# Designing a Minibinder Against the Arginine Repressor

The arginine repressor is a bacterial DNA-binding protein that regulates arginine metabolism. The site considered here is a largely nonpolar patch of helices and loops, edged by charged side chains, with a second, more polar patch nearby.

Target sequence: MTENLTRAFKELLNQERFGSQSEIVDALKKQGFTGINQSKISRMLSKFGAVRTRNTKMEMVYCLPNELSVPNTSSPLKNLVLDVDHNAMLIVIKTTPGAAQLIARLLDSIGKSEGILGTIAGDDTIFVTPTNNKPIDELLQNIQRLFENTL

Starting binder, 93 residues: SRARFLRILRLLREDLAANRRAYQHWANIVRRIVNRRRGRRGQPPIVIDVDDEYGYYDDFPSWVSRDVQRRYLQARNRFFVNRHVVRSLEAQQ

The predicted pose of the binder on its target:
């Protein structure tokens, strides 16, 4: 009986279509697991090491890590930065929700020696101002390299 | 340099503590709002363990204001992103 619940749970997560725990609960209830609740799903997500990832529709969904996958060796920052671009005076960085303040803090700590005069961060967007002596194209490339490398 | 790494890690640890407090604050607000109504309906209370990324209630009833939902989700996202980065950097020590 518990093996049937575990199998159904893993099959749902492999579909990569469920972005909330309540959706997982509802799907399992439709399969006949009427005793399931969010607390039990939370425990199962933790037990099986579920992660959130973007699916092919760019939705954040729960999935199970593939045990045979090659480990990702990228910087922990790389997956947080979605886009880096600039106009004449500002570099604009788009991030996953909640990451902007952390990344801006890191840019400020690296600082003026890399041409960063200052930053302003919201929830998912950072504005970066260059020092007068740093061409903005060069600063953008340096920031992109920073996010591709481990600190 | 090792000195820069340690300075960044210290900074992020301080931010992590502040982000946890902010998330706990909004988790308490959400829990109280939701459980007041659930208590009147004889439903079991929700539990939000802010240290468990999967042990929180992130699907809001329609009657919870959008401002409360936004502030809760912003605080949650900031905390877990920061915690992930800090744990990753600590694993490199």
């Amino acid at each position: 009986m518990t093996e049937n619940l575990t199998r159904a749970f893993k099959e749902l997560l492999n579909q990569e279509r469920f972005g909330s725990q309540s959706e997982i609960v509802d799907a399992l209830k439709k399969q006949g697991f009427t005793g399931i609740n969010q607390s039990k799903i939370s425990r199962m997500l933790s037990k099986f090491g579920a992660v959130r990832t973007r699916n092919t529709k760019m939705e954040m969904v729960y999935c199970l890590p593939n045990e045979l996958s090659v480990p990702n060796t990228s910087s922990p920052l790389k997956n947080l930065v979605l886009d880096v671009d600039h106009n004449a005076m500002l570099i604009v960085i788009k991030t996953t929700p909640g990451a902007a303040q952390l990344i801006a803090r890191l840019l400020d700590s690296i600082g003026k020696s890399e041409g960063i005069l200052g930053t302003i961060a919201g929830d998912d967007t950072i504005f970066v101002t260059p020092t007068n002596n740093k061409p903005i194209d060069e600063l953008l490339q340096n920031i992109q390299r920073l996010f591709e490398n481990t600190l | 340099s090792r000195a820069r790494f340690l300075r960044i890690l210290r900074l992020l640890r301080e931010d992590l503590a502040a982000n946890r407090r902010a998330y706990q604050h909004w988790a308490n607000i959400v829990r109280r709002i939701v459980n007041r109504r659930r208590g009147r309906r004889g439903q079991p209370p929700i539990v939000i363990d802010v240290d468990d990324e999967y042990g929180y209630y992130d699907d809001f009833p329609s009657w919870v204001s959008r401002d409360v939902q936004r502030r809760y989700l912003q605080a949650r996202n900031r905390f877990f992103v920061n915690r992930h980065v800090v744990r990753s950097l600590e694993a490199q020590q």

The binder's first helix lies against target Arg105 and Leu106, and its second crosses Pro76, Leu80, Pro97 to Ala99, and Leu102. A binder loop places Tyr54 against target Leu45 and Ser46. All structures and binding changes below come from a computational model, not from measurement. Each step makes replacements in the incumbent, the best binder so far, and is compared with it.

## Step 1

With Asp59Ser and Gln74Asn, computed binding goes down. Asp59, in the binder's loop, only grazes target Ser20 and Ser22, while Gln74, in the second helix, rests on target Asp123. Both side chains shorten, but the variant has no reliable modelled placement, and their effects cannot be separated.

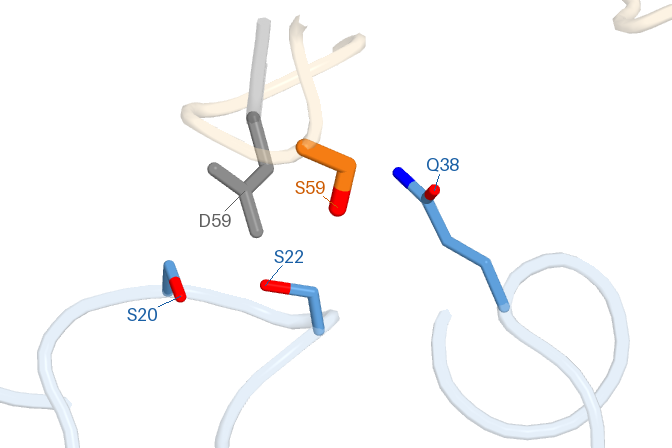
Asp59Ser on the earlier pose near target Ser20, Ser22 and Gln38, with the old side chain gray, the new one orange and target residues blue. Only one of the repeated predictions is pictured each time, with dashes for its possible hydrogen bonds; only those that persist from model to model count as bonds in the text.

## Step 2

Asp58Glu with Arg78Trp is predicted to impair binding severely. Loop residue Asp58 hardly reaches the target, whereas Arg78, in the second helix, lies on target Gly98 and forms a salt bridge with Asp123. Tryptophan is bulky and uncharged, making it the likelier cause, although the variant's pose is uncertain.

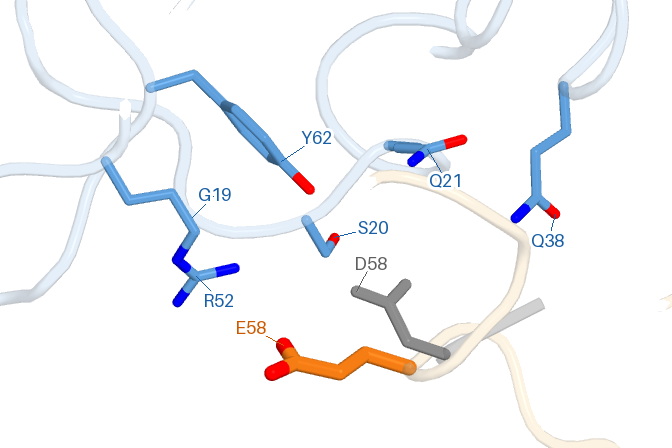
Asp58Glu on the earlier pose, near target Ser20, Gln21 and Gln38.

## Step 3

The pair Ile8Val and Leu12Pro greatly underperforms in silico, yielding no dependable pose. Both original residues sit in the first helix and contact target Leu106. Valine offers less nonpolar surface and proline disrupts helical hydrogen bonding, so either could contribute.

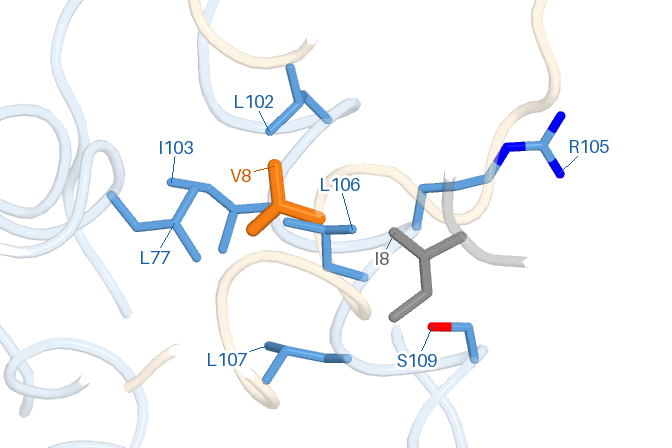
Ile8Val on the earlier pose, near target Leu102, Arg105 and Leu106.

## Step 4

Tyr57Lys is predicted to destabilize the complex. This loop tyrosine merely brushes target Gln38, and the lysine variant cannot be placed with confidence. So faint a contact does not explain the loss.

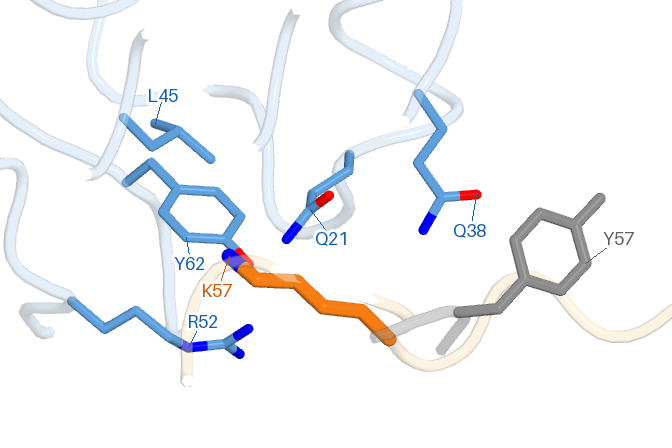
Tyr57Lys on the earlier pose, near target Gln21, Gln38 and Arg52.

## Step 5

Arg78Tyr is expected to reduce affinity sharply. No trustworthy pose emerges, but this time position 78 changes alone. Tyrosine cannot form the salt bridge with target Asp123, and its rigid ring may fit poorly over Gly98.

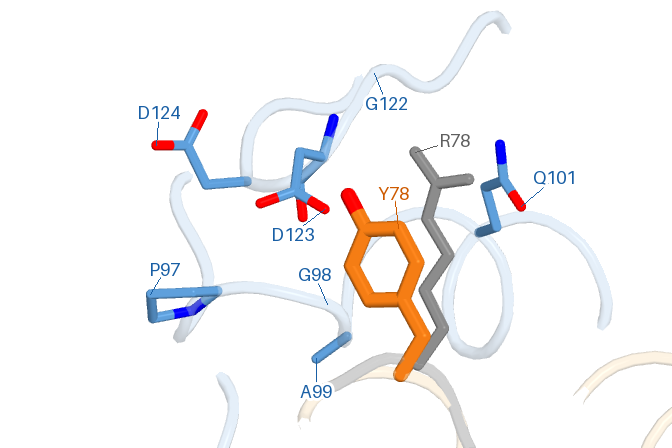
Arg78Tyr on the earlier pose, near target Gly98, Gln101 and Asp123.

## Step 6

After Val85Leu, computed binding goes down. Val85, in the second helix, meets target Leu102. Leucine is also nonpolar but reaches farther and may crowd the contact, though the variant's placement is too uncertain to confirm this.

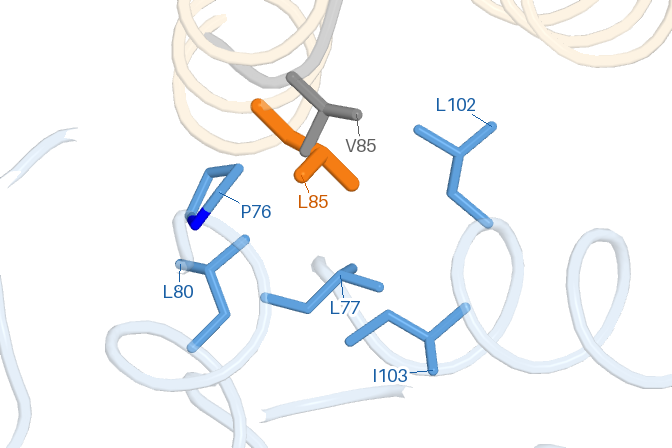
Val85Leu among target Pro76, Leu77, Leu80 and Leu102.

## Step 7

Val81Leu is predicted to destabilize the complex greatly. One helical turn from position 85, Val81 nestles against target Leu80 and Ala99. The variant lacks a convincing pose, and a plausible inference is that this space has no room for an extra carbon.

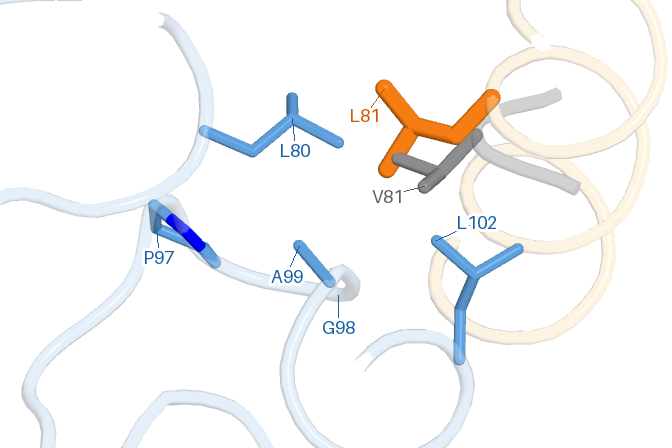
Val81Leu beside target Leu80, Gly98 and Ala99.

## Step 8

Leu11Met is predicted to improve binding, and the variant becomes the incumbent. Both side chains lie against target Arg105 from the first helix, but flexible, unbranched methionine may follow the arginine's hydrocarbon stem more easily. Elsewhere, binder Glu53 gains contact with target Ser46 and binder Val81 with target Gly98, while binder Tyr54 leaves target Ser42.

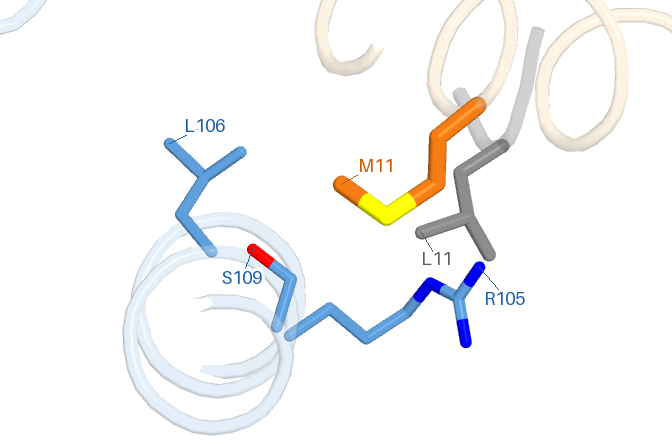
Leu11Met beside target Arg105, Leu106 and Ser109.

## Step 9

Asp59Tyr with Val85Ala leaves computed binding about the same, so the incumbent stays. The binder adopts a different pose: position 59 skims target Lys47 instead of Ser20 and Glu23, and position 85 trades target Leu102 for Leu77. This does not show that alanine would serve in the original arrangement.

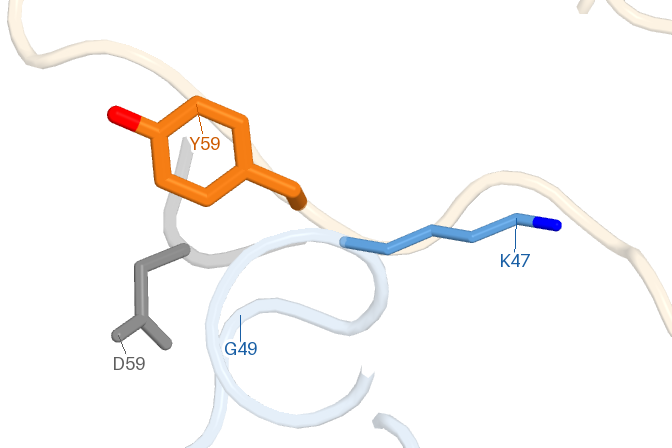
Asp59Tyr near target Lys47 and Gly49, with the old binder laid onto the new pose.

## Step 10

Together, Gln74Phe and Val85Ile are expected to reduce affinity steeply. In the incumbent, Gln74 only skirts target Asp123, and Val85 still meets target Leu102. An aromatic ring near a carboxylate or added bulk at position 85 could be responsible, but no credible pose is available to distinguish them.

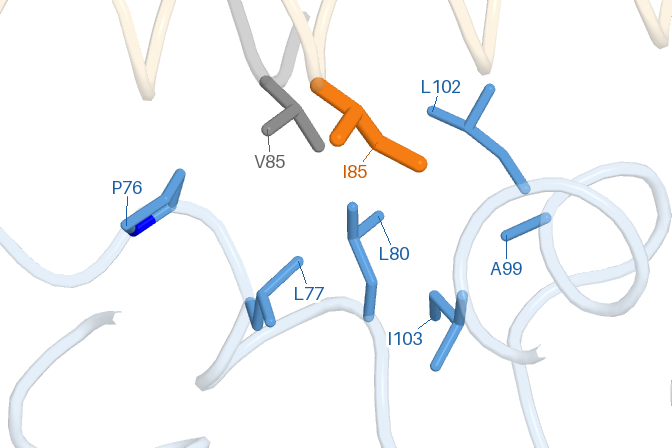
Val85Ile among target Pro76, Leu80 and Leu102.

## Step 11

Arg78Asn underperforms in silico by a wide margin, and its placement is unresolved. The incumbent's Arg78 lies along target Gly98 and Gln101, without the earlier salt bridge. Since short and aromatic substitutes both fare badly, arginine's reach and flexibility may matter alongside its charge.

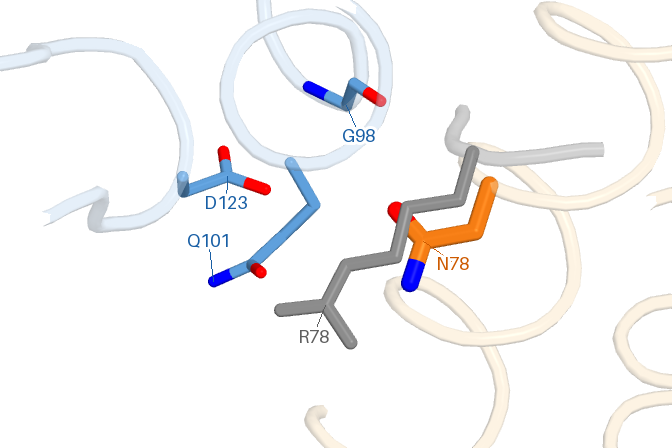
Arg78Asn near target Gly98, Gln101 and Asp123.

## Step 12

With Asn82Val, computed binding goes down sharply. Asn82, in the second helix, rests on target Leu102, which valine scarcely reaches. The binder also loses the contacts of Ile8 with target Leu106 and Glu53 with target Ser46, plus Asp52's hydrogen bond to target Ser42. New contacts, from Tyr54 to target Ser42 and from Tyr56's backbone to target Gln38, apparently do not compensate. Shape seems to count for more here than hydrophobicity.

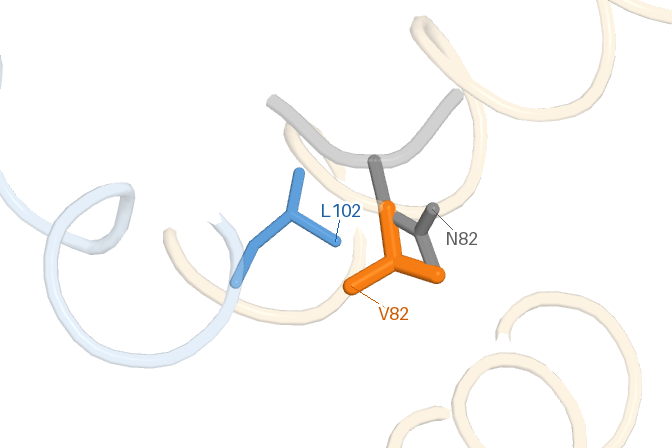
Asn82Val beside target Leu102.

## Step 13

Gln74Ile is predicted to impair binding heavily, with no well-defined pose. Glutamine's marginal contact with target Asp123 does not account for so large an effect. Isoleucine may suit this polar edge poorly, but the variant containing polar Asn74 also lost ground, so polarity alone may not suffice.

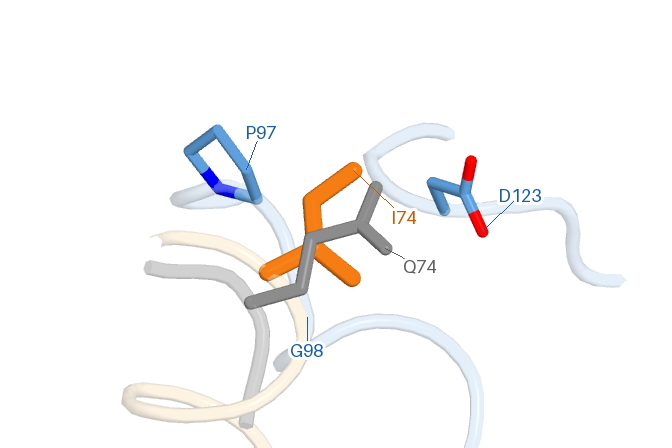
Gln74Ile near target Pro97, Gly98 and Asp123.

## Step 14

Asp52Ser with Leu89Tyr outperforms the incumbent in silico and takes its place. In the loop, Ser52 gives up aspartate's hydrogen bond to target Ser42 and makes no lasting contact. In the second helix, Tyr89 keeps leucine's partners, target Pro76 and Leu151, perhaps covering them better with its ring. Binder Asp58 gains a salt bridge with target Arg52, while binder Ile8 leaves target Leu106 and binder Tyr54 loses its hydrogen bond to the target's Ala50 backbone. Neither replacement can be credited alone.

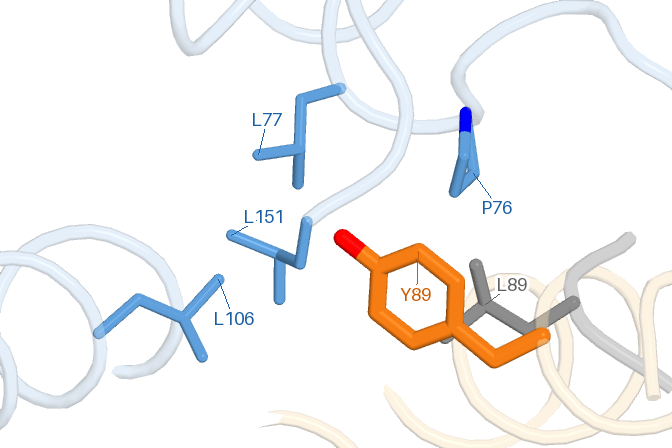
Leu89Tyr near target Pro76, Leu77 and Leu151.

## Step 15

Leu12Phe is expected to enhance affinity and is carried forward. Phenylalanine retains the contacts with target Leu102 and Leu106, and its broader surface probably fills the space more fully. Along the same helix, Ile8 regains target Leu106 and Met11 reaches target Ser109, while loop residue Asp59 loses target Ser22.

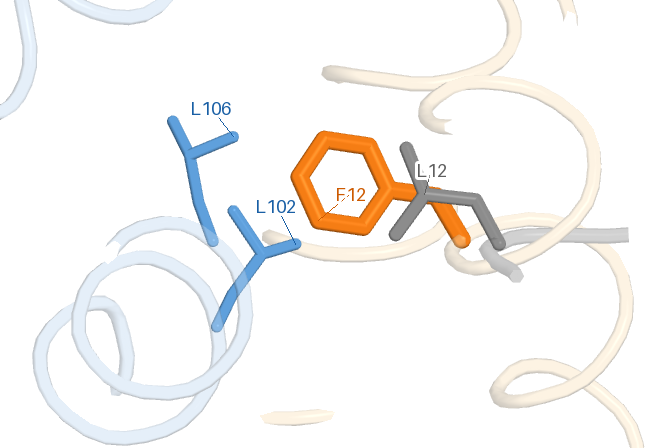
Leu12Phe against target Leu102 and Leu106.

## The resulting design

The best binder carries Leu11Met, Leu12Phe, Asp52Ser and Leu89Tyr. It far outperforms the starting design in silico, and its interface is modelled with confidence.

Final sequence: SRARFLRILRMFREDLAANRRAYQHWANIVRRIVNRRRGRRGQPPIVIDVDSEYGYYDDFPSWVSRDVQRRYLQARNRFFVNRHVVRSYEAQQ

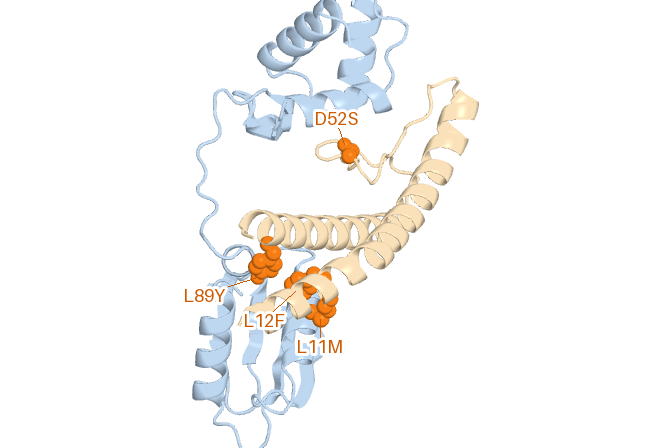
The final complex, with the target pale blue, the binder pale orange and side chains that differ from the start as orange spheres.

## What the target wants

On the binder's first helix, the predictions favor ample nonpolar side chains: Phe12 on target Leu102 and Leu106, with Phe5 and Ile8 reaching target Leu151. Flexible Met11 and acidic Asp15 flank target Arg105, the aspartate forming a salt bridge.

On the second helix, they favor compact valines at 81 and 85, Asn82 against target Leu102, and long Arg78 over target Gly98 and Gln101. Binder Tyr89 covers target Pro76 and Leu151, although its benefit is seen only with Ser52. In the loop, Tyr54 spans target Leu45, Ser46, Gly49 and Ala50.

The predictions argue against enlarging either valine, placing an aromatic or short side chain at 78, or putting valine at 82. Proline within the first helix is also suspect. Even the lightly engaged Tyr57 and Gln74 are best kept, since few contacts do not guarantee that a position is free to change.